Target, a DUF503 domain-containing protein from Bacillota: MVVGVCRLQLRLPETFSLKDKRRIIKSLQDKIKARFNLSVAEVAFQEEKDLSELALAAVGTARDPVHRMFMKSLELVENDGRGEVLGVEVEWR
Starting binder, 92 residues: HLTEKERKERELESRIDNLIILPEFIEMIKKSLPEYIVESARMVANGEASEEQAEKFKETIERRAKSIEELKERLPRVFNEIIEFKKEVEAL

Structure prediction before any mutation:
């Protein structure tokens, strides 16, 4: 059994209000959850209009499938275009 | 209960995975950046972007290109940190 956490650091360059940022972040979380069996939450920069950190978490039997879900989630965010991924970090428990 | 050595061995595995992620992340930016440039240029050429939007496109392009360079510079540094951390774990 493995437990993985992936942290995505995001910049939202075209938001002008915290309300706009929250709408985009919620949309990204919903897109990720619609495609992958992941828990998703904003874990930092909740009060910043142009920054966010999302945490993705999963339980699996092996690392490789969980790692692939994290990388596909990263790709989903990049292809969406509203958020610029500044960094990605994975931790295994 | 995990021993200190066992906790550090798990950390070593995470550090290795984070090193593996860097090339994948670099390649993802390399794929997405040309598409962003083309679309940004199309918007400017078609009069669909204000001067302010065009300046933000330029800033984003510059920052994402710089991110590739910074991520590449991190690769040897992170590799060396893993080597030093492994020595520390083996000494326990």
């Amino acid at each position: 059994m493995v437990v993985g956490v992936c942290r995505l650091q995001l910049r939202l360059p075209e938001t002008f209000s915290l309300k706009d940022k929250r709408r985009i972040i919620k949309s990204l979380q919903d897109k990720i959850k619609a495609r992958f069996n992941l828990s998703v939450a904003e874990v930092a920069f909740q009060e910043e209009k142009d920054l966010s950190e999302l945490a993705l978490a999963a339980v699996g039997t092996a690392r490789d499938p969980v790692h692939r879900m994290f990388m596909k989630s990263l790709e989903l965010v990049e292809n969406d275009g509203r958020g610029e991924v500044l960094g990605v970090e994975v931790e295994w428990r | 209960h995990l021993t200190e050595k066992e906790r550090k061995e798990r950390e070593l595995e995470s550090r290795i995975d984070n090193l593996i992620i860097l090339p994948e992340f670099i390649e993802m930016i390399k794929k997405s950046l040309p598409e962003y440039i083309v679309e940004s240029a199309r918007m400017v050429a078609n009069g669909e972007a204000s001067e302010e939007q065009a300046e933000k496109f330029k800033e984003t392009i510059e920052r994402r290109a710089k991110s590739i360079e910074e991520l590449k510079e991190r690769l040897p540094r992170v590799f060396n940190e893993i080597i030093e951390f492994k020595k520390e774990v083996e000494a326990l």
Nothing here has been measured: the structures and the effects on binding alike are computed predictions.

What happens to the starting design, the first current lead, when helix 1 takes D17->L/E24->S and helix 2 takes R64->D?
Result: computed binding goes down sharply, so the current lead stays. In it, the binder's D17 hydrogen-bonds to the target's W92, E24 to H67, and R64 forms a salt bridge with E78 while resting on E84. The mutant has no reliable pose, so its new contacts are unknown. D64 would probably be repelled by those two target acids, though the three changes can't be separated.

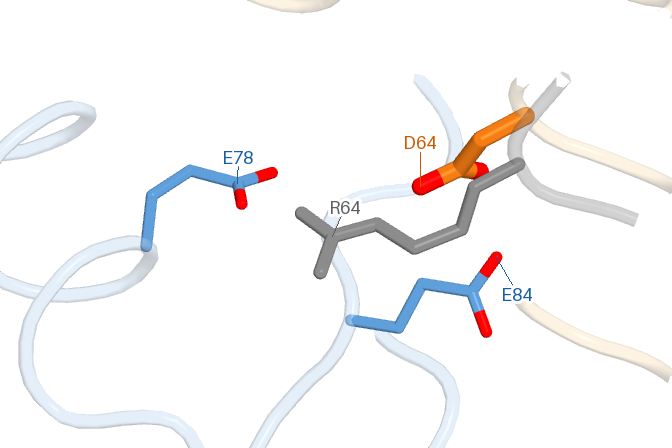
Close-up of R64->D on the earlier design's pose, old side chain gray, new one orange, and target residues E78 and E84 blue. Dashes in these pictures mark polar contacts in a single prediction; a bond that most other predictions lack is treated as absent in the text.

Does the current lead accept E13->R in helix 1 together with R64->Y in helix 2?
Result: this mutant is far less likely to bind, by the model, and is dropped. E13 pairs with the target's oppositely charged R63, and R64 with E78. No trustworthy pose replaces these contacts. A likely reason is charge: R13 would face another arginine, and Y64 has no charge to offer E78.

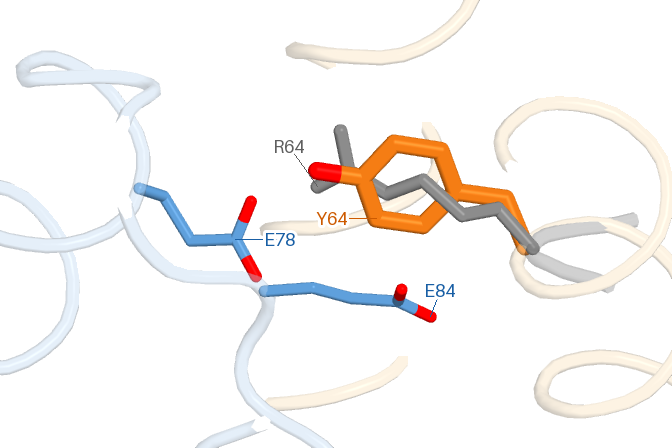
Close-up of R64->Y, laid onto the earlier design's pose, with target residues E78 and E84.

How does the upper part of helix 1 respond to R10->S/E13->D?
Result: predicted binding is essentially unchanged, and the current lead is kept. D13 still packs against the target's R63 and keeps the salt bridge, presumably because it carries the same charge as E13. R10 only grazed the target's R93; S10 instead hydrogen-bonds through its side chain to the backbone of W92.

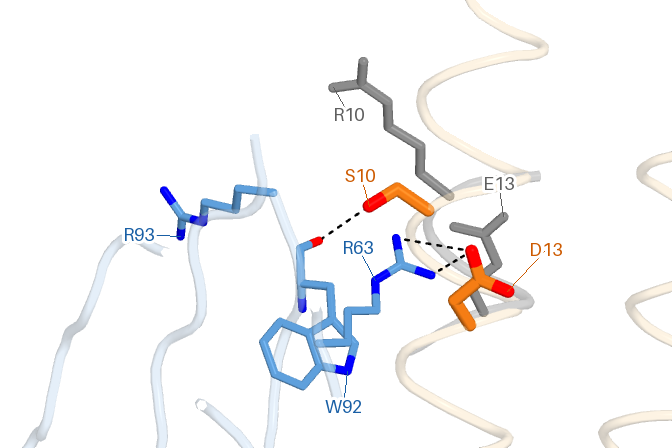
Close-up of E13->D and R10->S with target residues R63, W92 and R93.

What if E24->Y in helix 1 is joined by F57->L/R63->K in helix 2?
Result: the combination is predicted to be very harmful, and the current lead remains. E24 hydrogen-bonds to the target's H67 and lies against M71; the binder's R63 bridges to E84 beside R11; F57 has only a slight touch on E14. The mutant's pose is too uncertain to read. Y24 is bulkier and uncharged, so it may suit the place beside H67 poorly, but the blame can't be assigned.

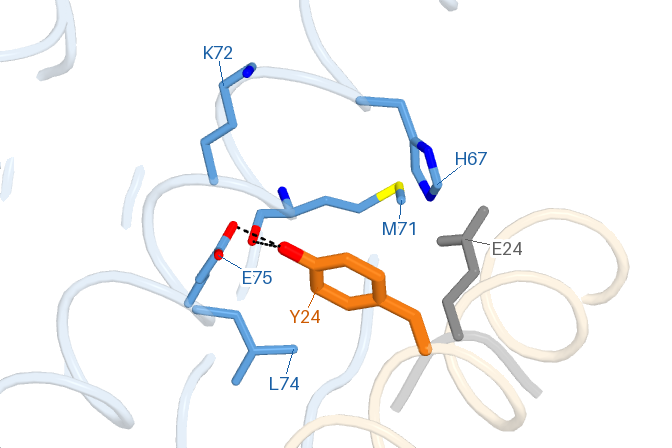
Close-up of E24->Y with target residues H67, M71, K72, L74 and E75.

Can S14->R in helix 1 and R63->K in helix 2 be made together?
Result: predicted binding is reduced, and neither change is carried forward. S14's side chain hydrogen-bonds to the backbone of the target's W92, while the binder's R63 holds E84. How the new residues sit can't be said with confidence. R14 is much larger than serine and may crowd this spot; K63 at least keeps its charge.

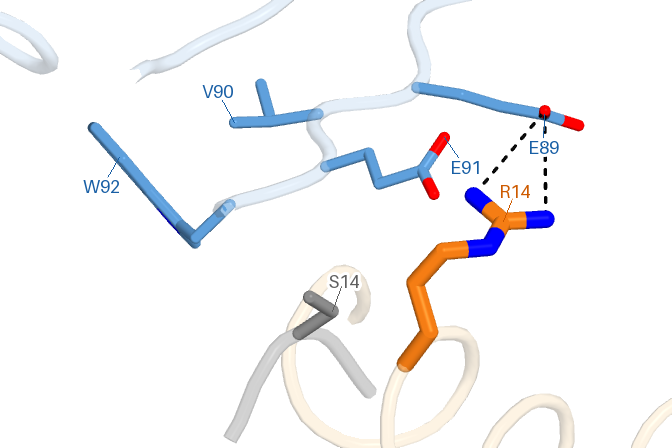
Close-up of S14->R with target residues E89, V90, E91 and W92.

What do I29->V in helix 1 and K56->V in helix 2 do?
Result: the pair is predicted to be harmless, with no real gain, so the current lead stands. V29 makes the same faint contact with the target's E78 as I29 did. K56 leans on F16, whereas V56 leans on E14. Both positions probably contribute little to this interface.

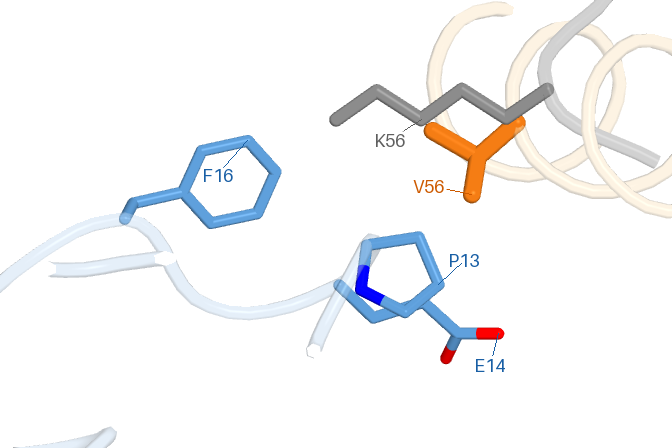
Close-up of K56->V with target residues P13, E14 and F16.

Are E13->H and F25->Y, both in helix 1, tolerated?
Result: computed binding goes down, and the current lead is unchanged. E13 has its salt bridge with the target's R63, and F25 is surrounded by L74, V85, L86, G87 and V88. The model gives no dependable pose for the replacements. Tyrosine's added polar group may be unwelcome in that mostly greasy pocket, though H13 could also be at fault.

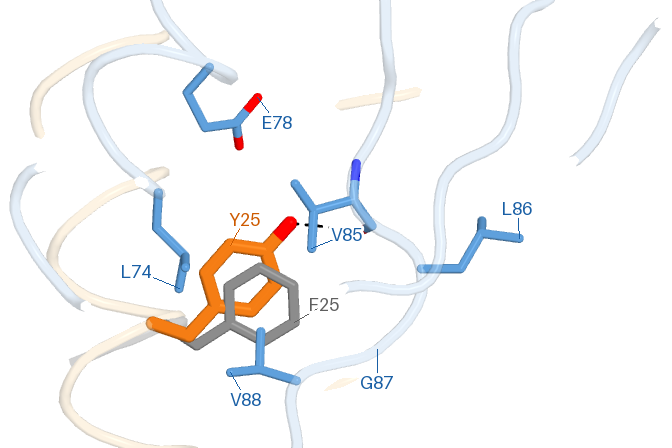
Close-up of F25->Y with target residues L74, E78, V85, L86, G87 and V88.

What follows from R10->Q/E13->Q/D17->G, three changes along helix 1?
Result: predicted binding is improved, and all three changes enter the new current lead. Q10 now packs on the target's R93, and Q13 on R63 and W92, although E13's salt bridge is gone. G17 loses D17's hydrogen bond to W92 and only skims H67, V90 and W92. Nearby, I20 gains contact with H67, perhaps because glycine takes up less room. No single change can claim the gain.

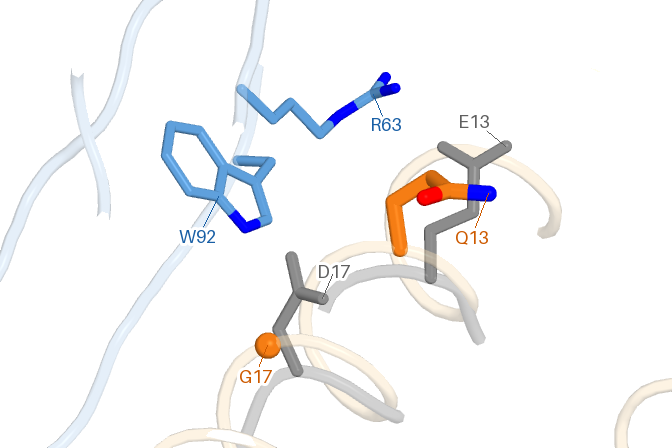
Close-up of D17->G and E13->Q with target residues R63 and W92.

Where does the binder settle with N18->L/F25->W in helix 1 and R63->N in helix 2?
Result: computed binding drops heavily, and the current lead holds. The whole pose shifts. N18 had held the backbone of the target's V90, but L18 lands on F45 and E48. W25 leaves V85, G87 and V88 for Q9, F45, L51, S52 and E53, keeping L86 and hydrogen-bonding to E53. N63 merely brushes E84. Tryptophan may be too large for the original site, but the changes came together.

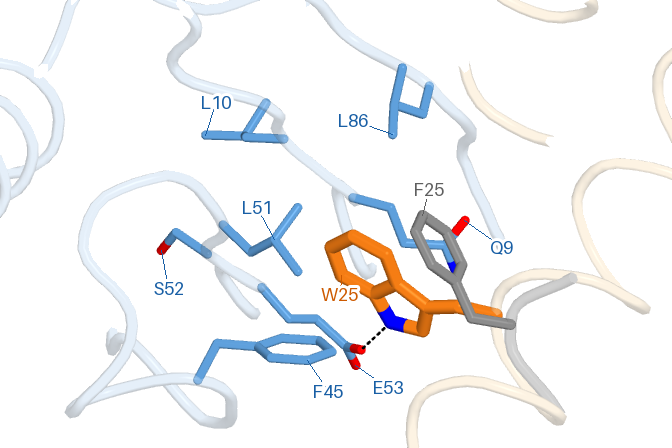
Close-up of F25->W, the old binder laid onto the new pose, with target residues Q9, L10, F45, L51, S52, E53 and L86.

Do I20->L in helix 1 and F57->V/R64->Q in helix 2 suit the target?
Result: the mutant is much less likely to bind, by the model, and is set aside. I20 packs on the target's H67, F57 scarcely reaches E14, and R64 bridges to E78. No firm pose emerges to show what replaces them. Uncharged Q64 can't form that salt bridge, which may explain part of the loss.

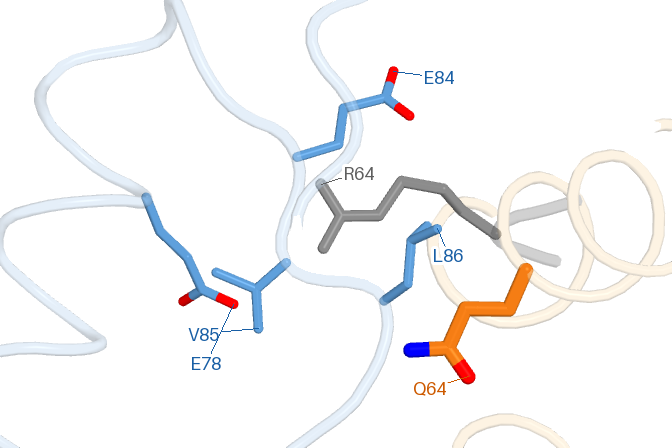
Close-up of R64->Q with target residues E78, E84, V85 and L86.

What is the effect of S14->G in helix 1 with R64->K in helix 2?
Result: this pair is predicted to be strongly harmful, leaving the current lead in place. S14 touches the target's E91 and hydrogen-bonds to the backbone of W92; R64 pairs with E78 and lies on E84. The new pose is unreliable. G14 has no side chain to make S14's bond, a plausible cost. K64 keeps the positive charge, so lost charge can't be the explanation there.

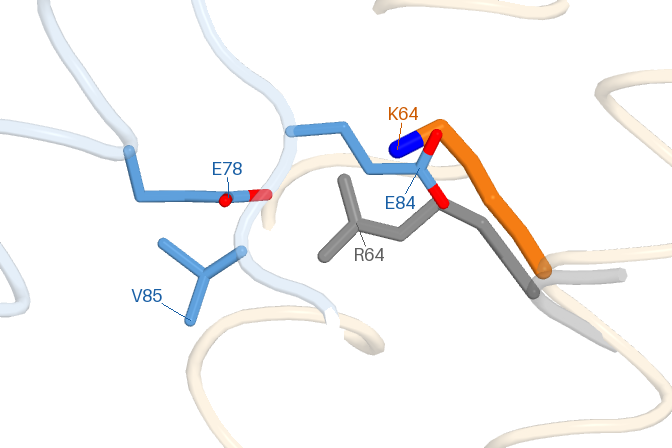
Close-up of R64->K, laid onto the earlier design's pose, with target residues E78, E84 and V85.

How does helix 1 fare with I20->Y/F25->L?
Result: predicted binding is greatly reduced, and both changes are left out. Y20 finds no lasting contact in place of I20's packing on the target's H67. L25 touches L74 and V85 but gives up L86, G87 and V88. E24 loses its bond to H67, while M28 and S32 lose packing on E78. New contacts from Y36 and K56 to E14 don't make up for this. Y20 may simply be too big, but the pair leaves that open.

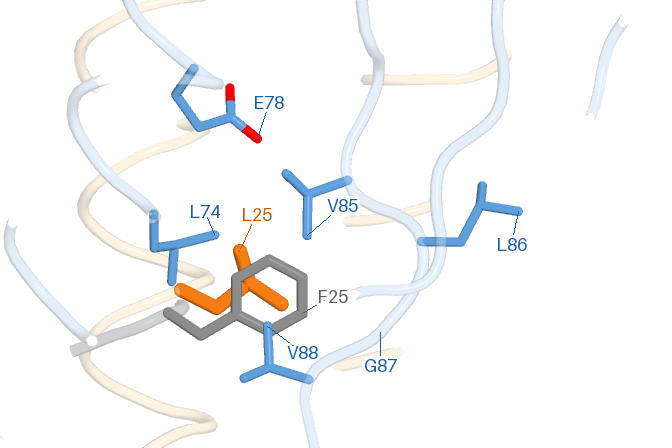
Close-up of F25->L with target residues L74, E78, V85, L86, G87 and V88.

Can the lower part of helix 1 carry M28->Q/S32->E?
Result: computed binding falls a long way, so the current lead is retained. M28 packs on the target's L74, E75 and E78, and S32 hydrogen-bonds to E78. The mutant's own contacts can't be trusted. E32 would probably meet repulsion from E78, which has the same charge; Q28's share is unknown.

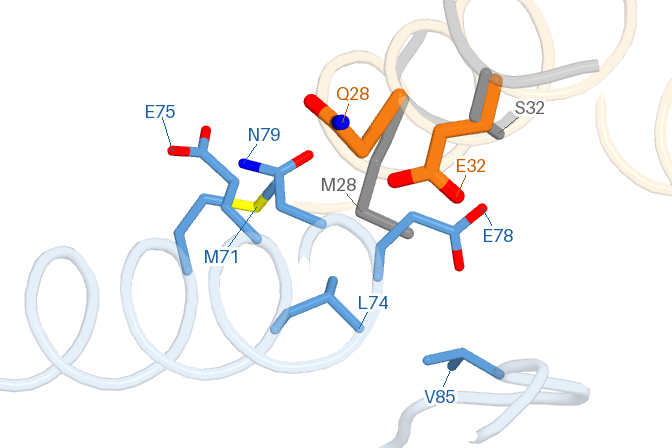
Close-up of M28->Q and S32->E, laid onto the earlier design's pose, with target residues M71, L74, E75, E78, N79 and V85.

What becomes of S32->T in helix 1 combined with K56->L/R63->K in helix 2?
Result: the trio is predicted to be harmful, and the current lead goes on unaltered. T32 only skims the target's E78 and N79, without S32's hydrogen bond. K63 stays near R11, a like charge, but loses the salt bridge to E84. L56 gains packing on P13 and E14, and F25 on L74. The lost polar links probably outweigh these gains.

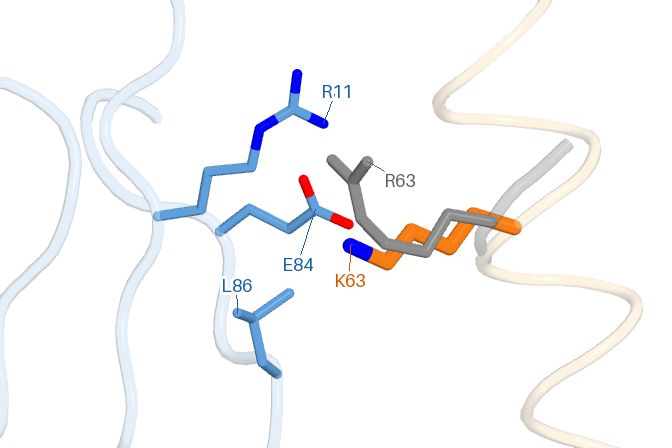
Close-up of R63->K with target residues R11, E84 and L86.

Does it matter if two neighbors in helix 1 become leucine, M28->L/I29->L?
Result: the mutant is more likely to bind, by the model, and becomes the current lead with both changes. L28 keeps M28's packing on the target's L74, E75 and E78, while L29 lightly meets E78 and V85, where I29 had no steady contact. F25 also reaches L74, and K56 forms a salt bridge with E14, though the binder's R63 no longer packs on R11. The added contacts may help, but the two leucines aren't separated.

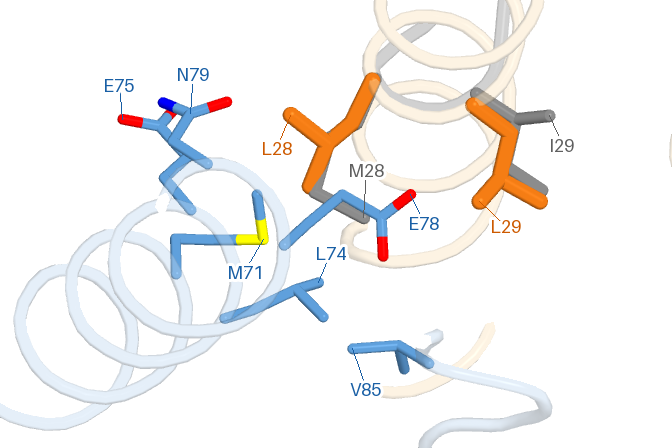
Close-up of M28->L and I29->L with target residues M71, L74, E75, E78, N79 and V85.

How well are I21->T/F25->W/L28->F received along the same helix?
Result: predicted binding is reduced by a large margin, and the current lead survives. I21 packs on the target's H67, V88 and V90; F25 fills the space by L74 and V85 to V88; L28 covers L74, E75 and E78. No secure pose is found for the replacements. One smaller, more polar residue and two bulky ones probably disturb a close fit.

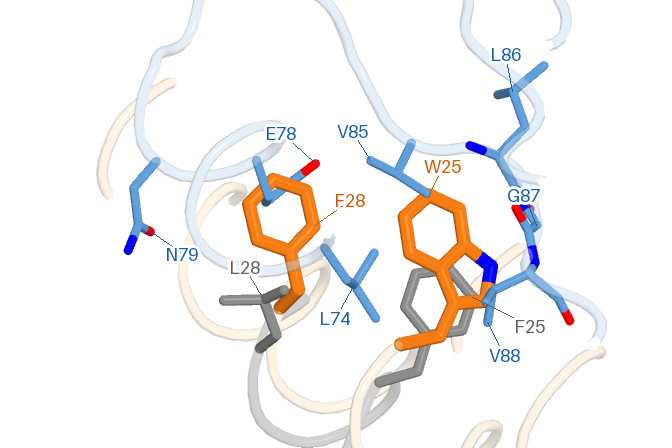
Close-up of F25->W and L28->F, laid onto the earlier design's pose, with target residues L74, E78, N79, V85, L86, G87 and V88.

Are the polar residues E24 and S32 replaceable, as E24->A/S32->V?
Result: the two changes together are predicted to be very harmful, and the current lead keeps E24 and S32. A24 has only a light touch on the target's M71, where E24 packed. V32 grazes E78 and N79 and, lacking a polar group, can't make S32's hydrogen bond. I21 loses V90, and F25 loses L86 and G87. G17's new backbone hydrogen bond to H67 doesn't offset the damage.

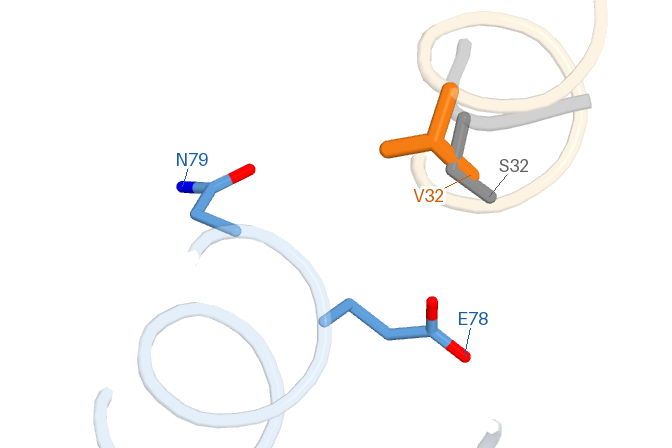
Close-up of S32->V with target residues E78 and N79.

What do I20->T/E24->I in helix 1 and R63->N in helix 2 bring?
Result: computed binding goes down steeply, so nothing is added to the current lead. I20 rests on the target's H67, E24 on M71, and the binder's R63 bridges to E84. The replacements have no pose worth interpreting. N63 has no charge for E84, one likely cost among three changes.

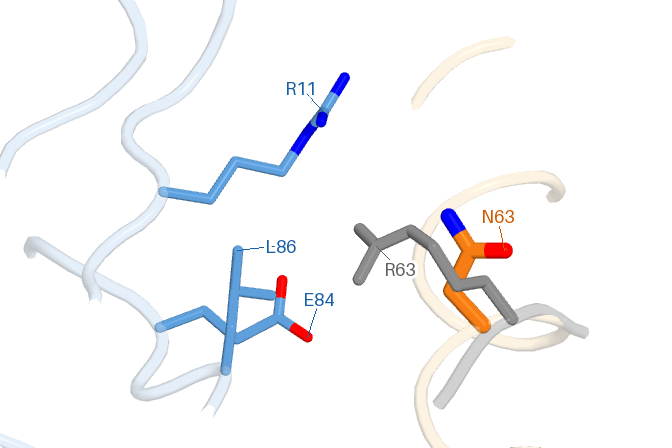
Close-up of R63->N, laid onto the earlier design's pose, with target residues R11, E84 and L86.

And how does the current lead take F25->L in helix 1 with I82->V in helix 2?
Result: predicted binding is improved, and both changes are carried forward. L25 keeps the target's V85, G87 and V88 but gives up L74 and L86. L29 now packs on E78, and the binder's R63 on R11. Position 82 has no steady target contact before or after. The contacts alone don't explain the gain; a smaller side chain at 25 may fit better in this setting, even though F25->L lost alongside I20->Y.

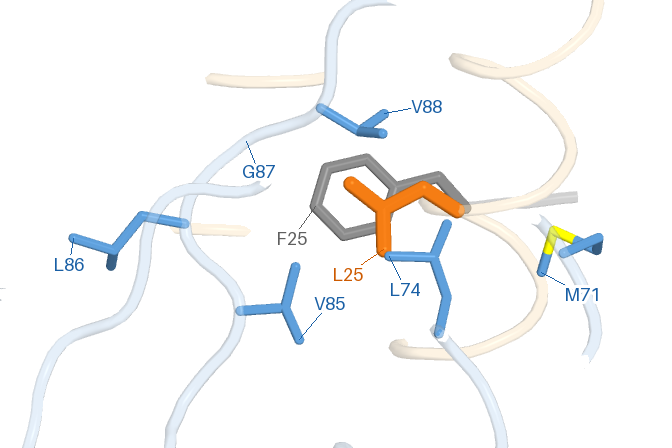
Close-up of F25->L with target residues M71, L74, V85, L86, G87 and V88.

This last lead is the overall best, predicted to be far more likely to bind than the starting design. It carries R10->Q/E13->Q/D17->G/F25->L/M28->L/I29->L/I82->V: HLTEKERKEQELQSRIGNLIILPELIELLKKSLPEYIVESARMVANGEASEEQAEKFKETIERRAKSIEELKERLPRVFNEVIEFKKEVEAL

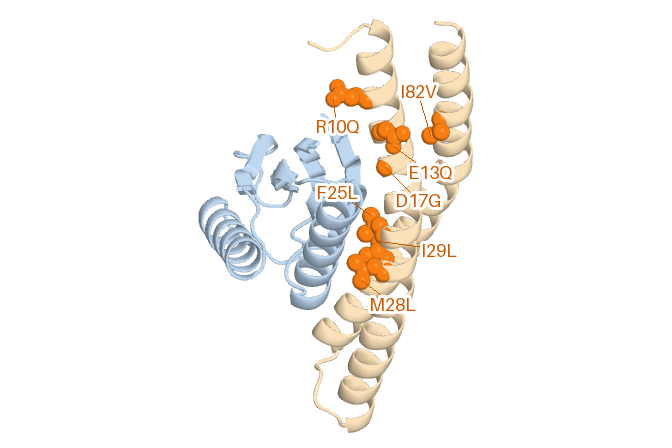
The whole final complex, target pale blue and binder pale orange, with side chains that differ from the start as orange spheres.

What does this target want from a binder? The predictions favor a greasy stripe on helix 1: I20 and I21 near the target's H67, V88 and V90, L25 on V85, G87 and V88, and L28 on M71 and L74. Leucine does well at 25, 28 and 29 in the winning mutants. Every tyrosine, tryptophan or threonine tried along the stripe sits in a losing one, as does Q28.

Around it, polar residues have particular partners. S14 and N18 reach the backbone of W92 and V90, and S32 bonds to E78. E24 serves H67 and M71, and all four of its replacements lose. On helix 2, the predictions favor arginine at both 63 and 64, facing E84 and E78. Even lysine appears only in losing mutants at either position, so positive charge alone may not be enough. All these losses came in combinations, so each lesson is a lean, not a proof.

Positions 10 and 13 are more forgiving: serine and aspartate there are harmless together, and glutamine at both belongs to a winning set with G17. The clearest things to avoid are acids facing E78 and E84, an arginine facing the target's R63, and oversized side chains in the greasy stripe.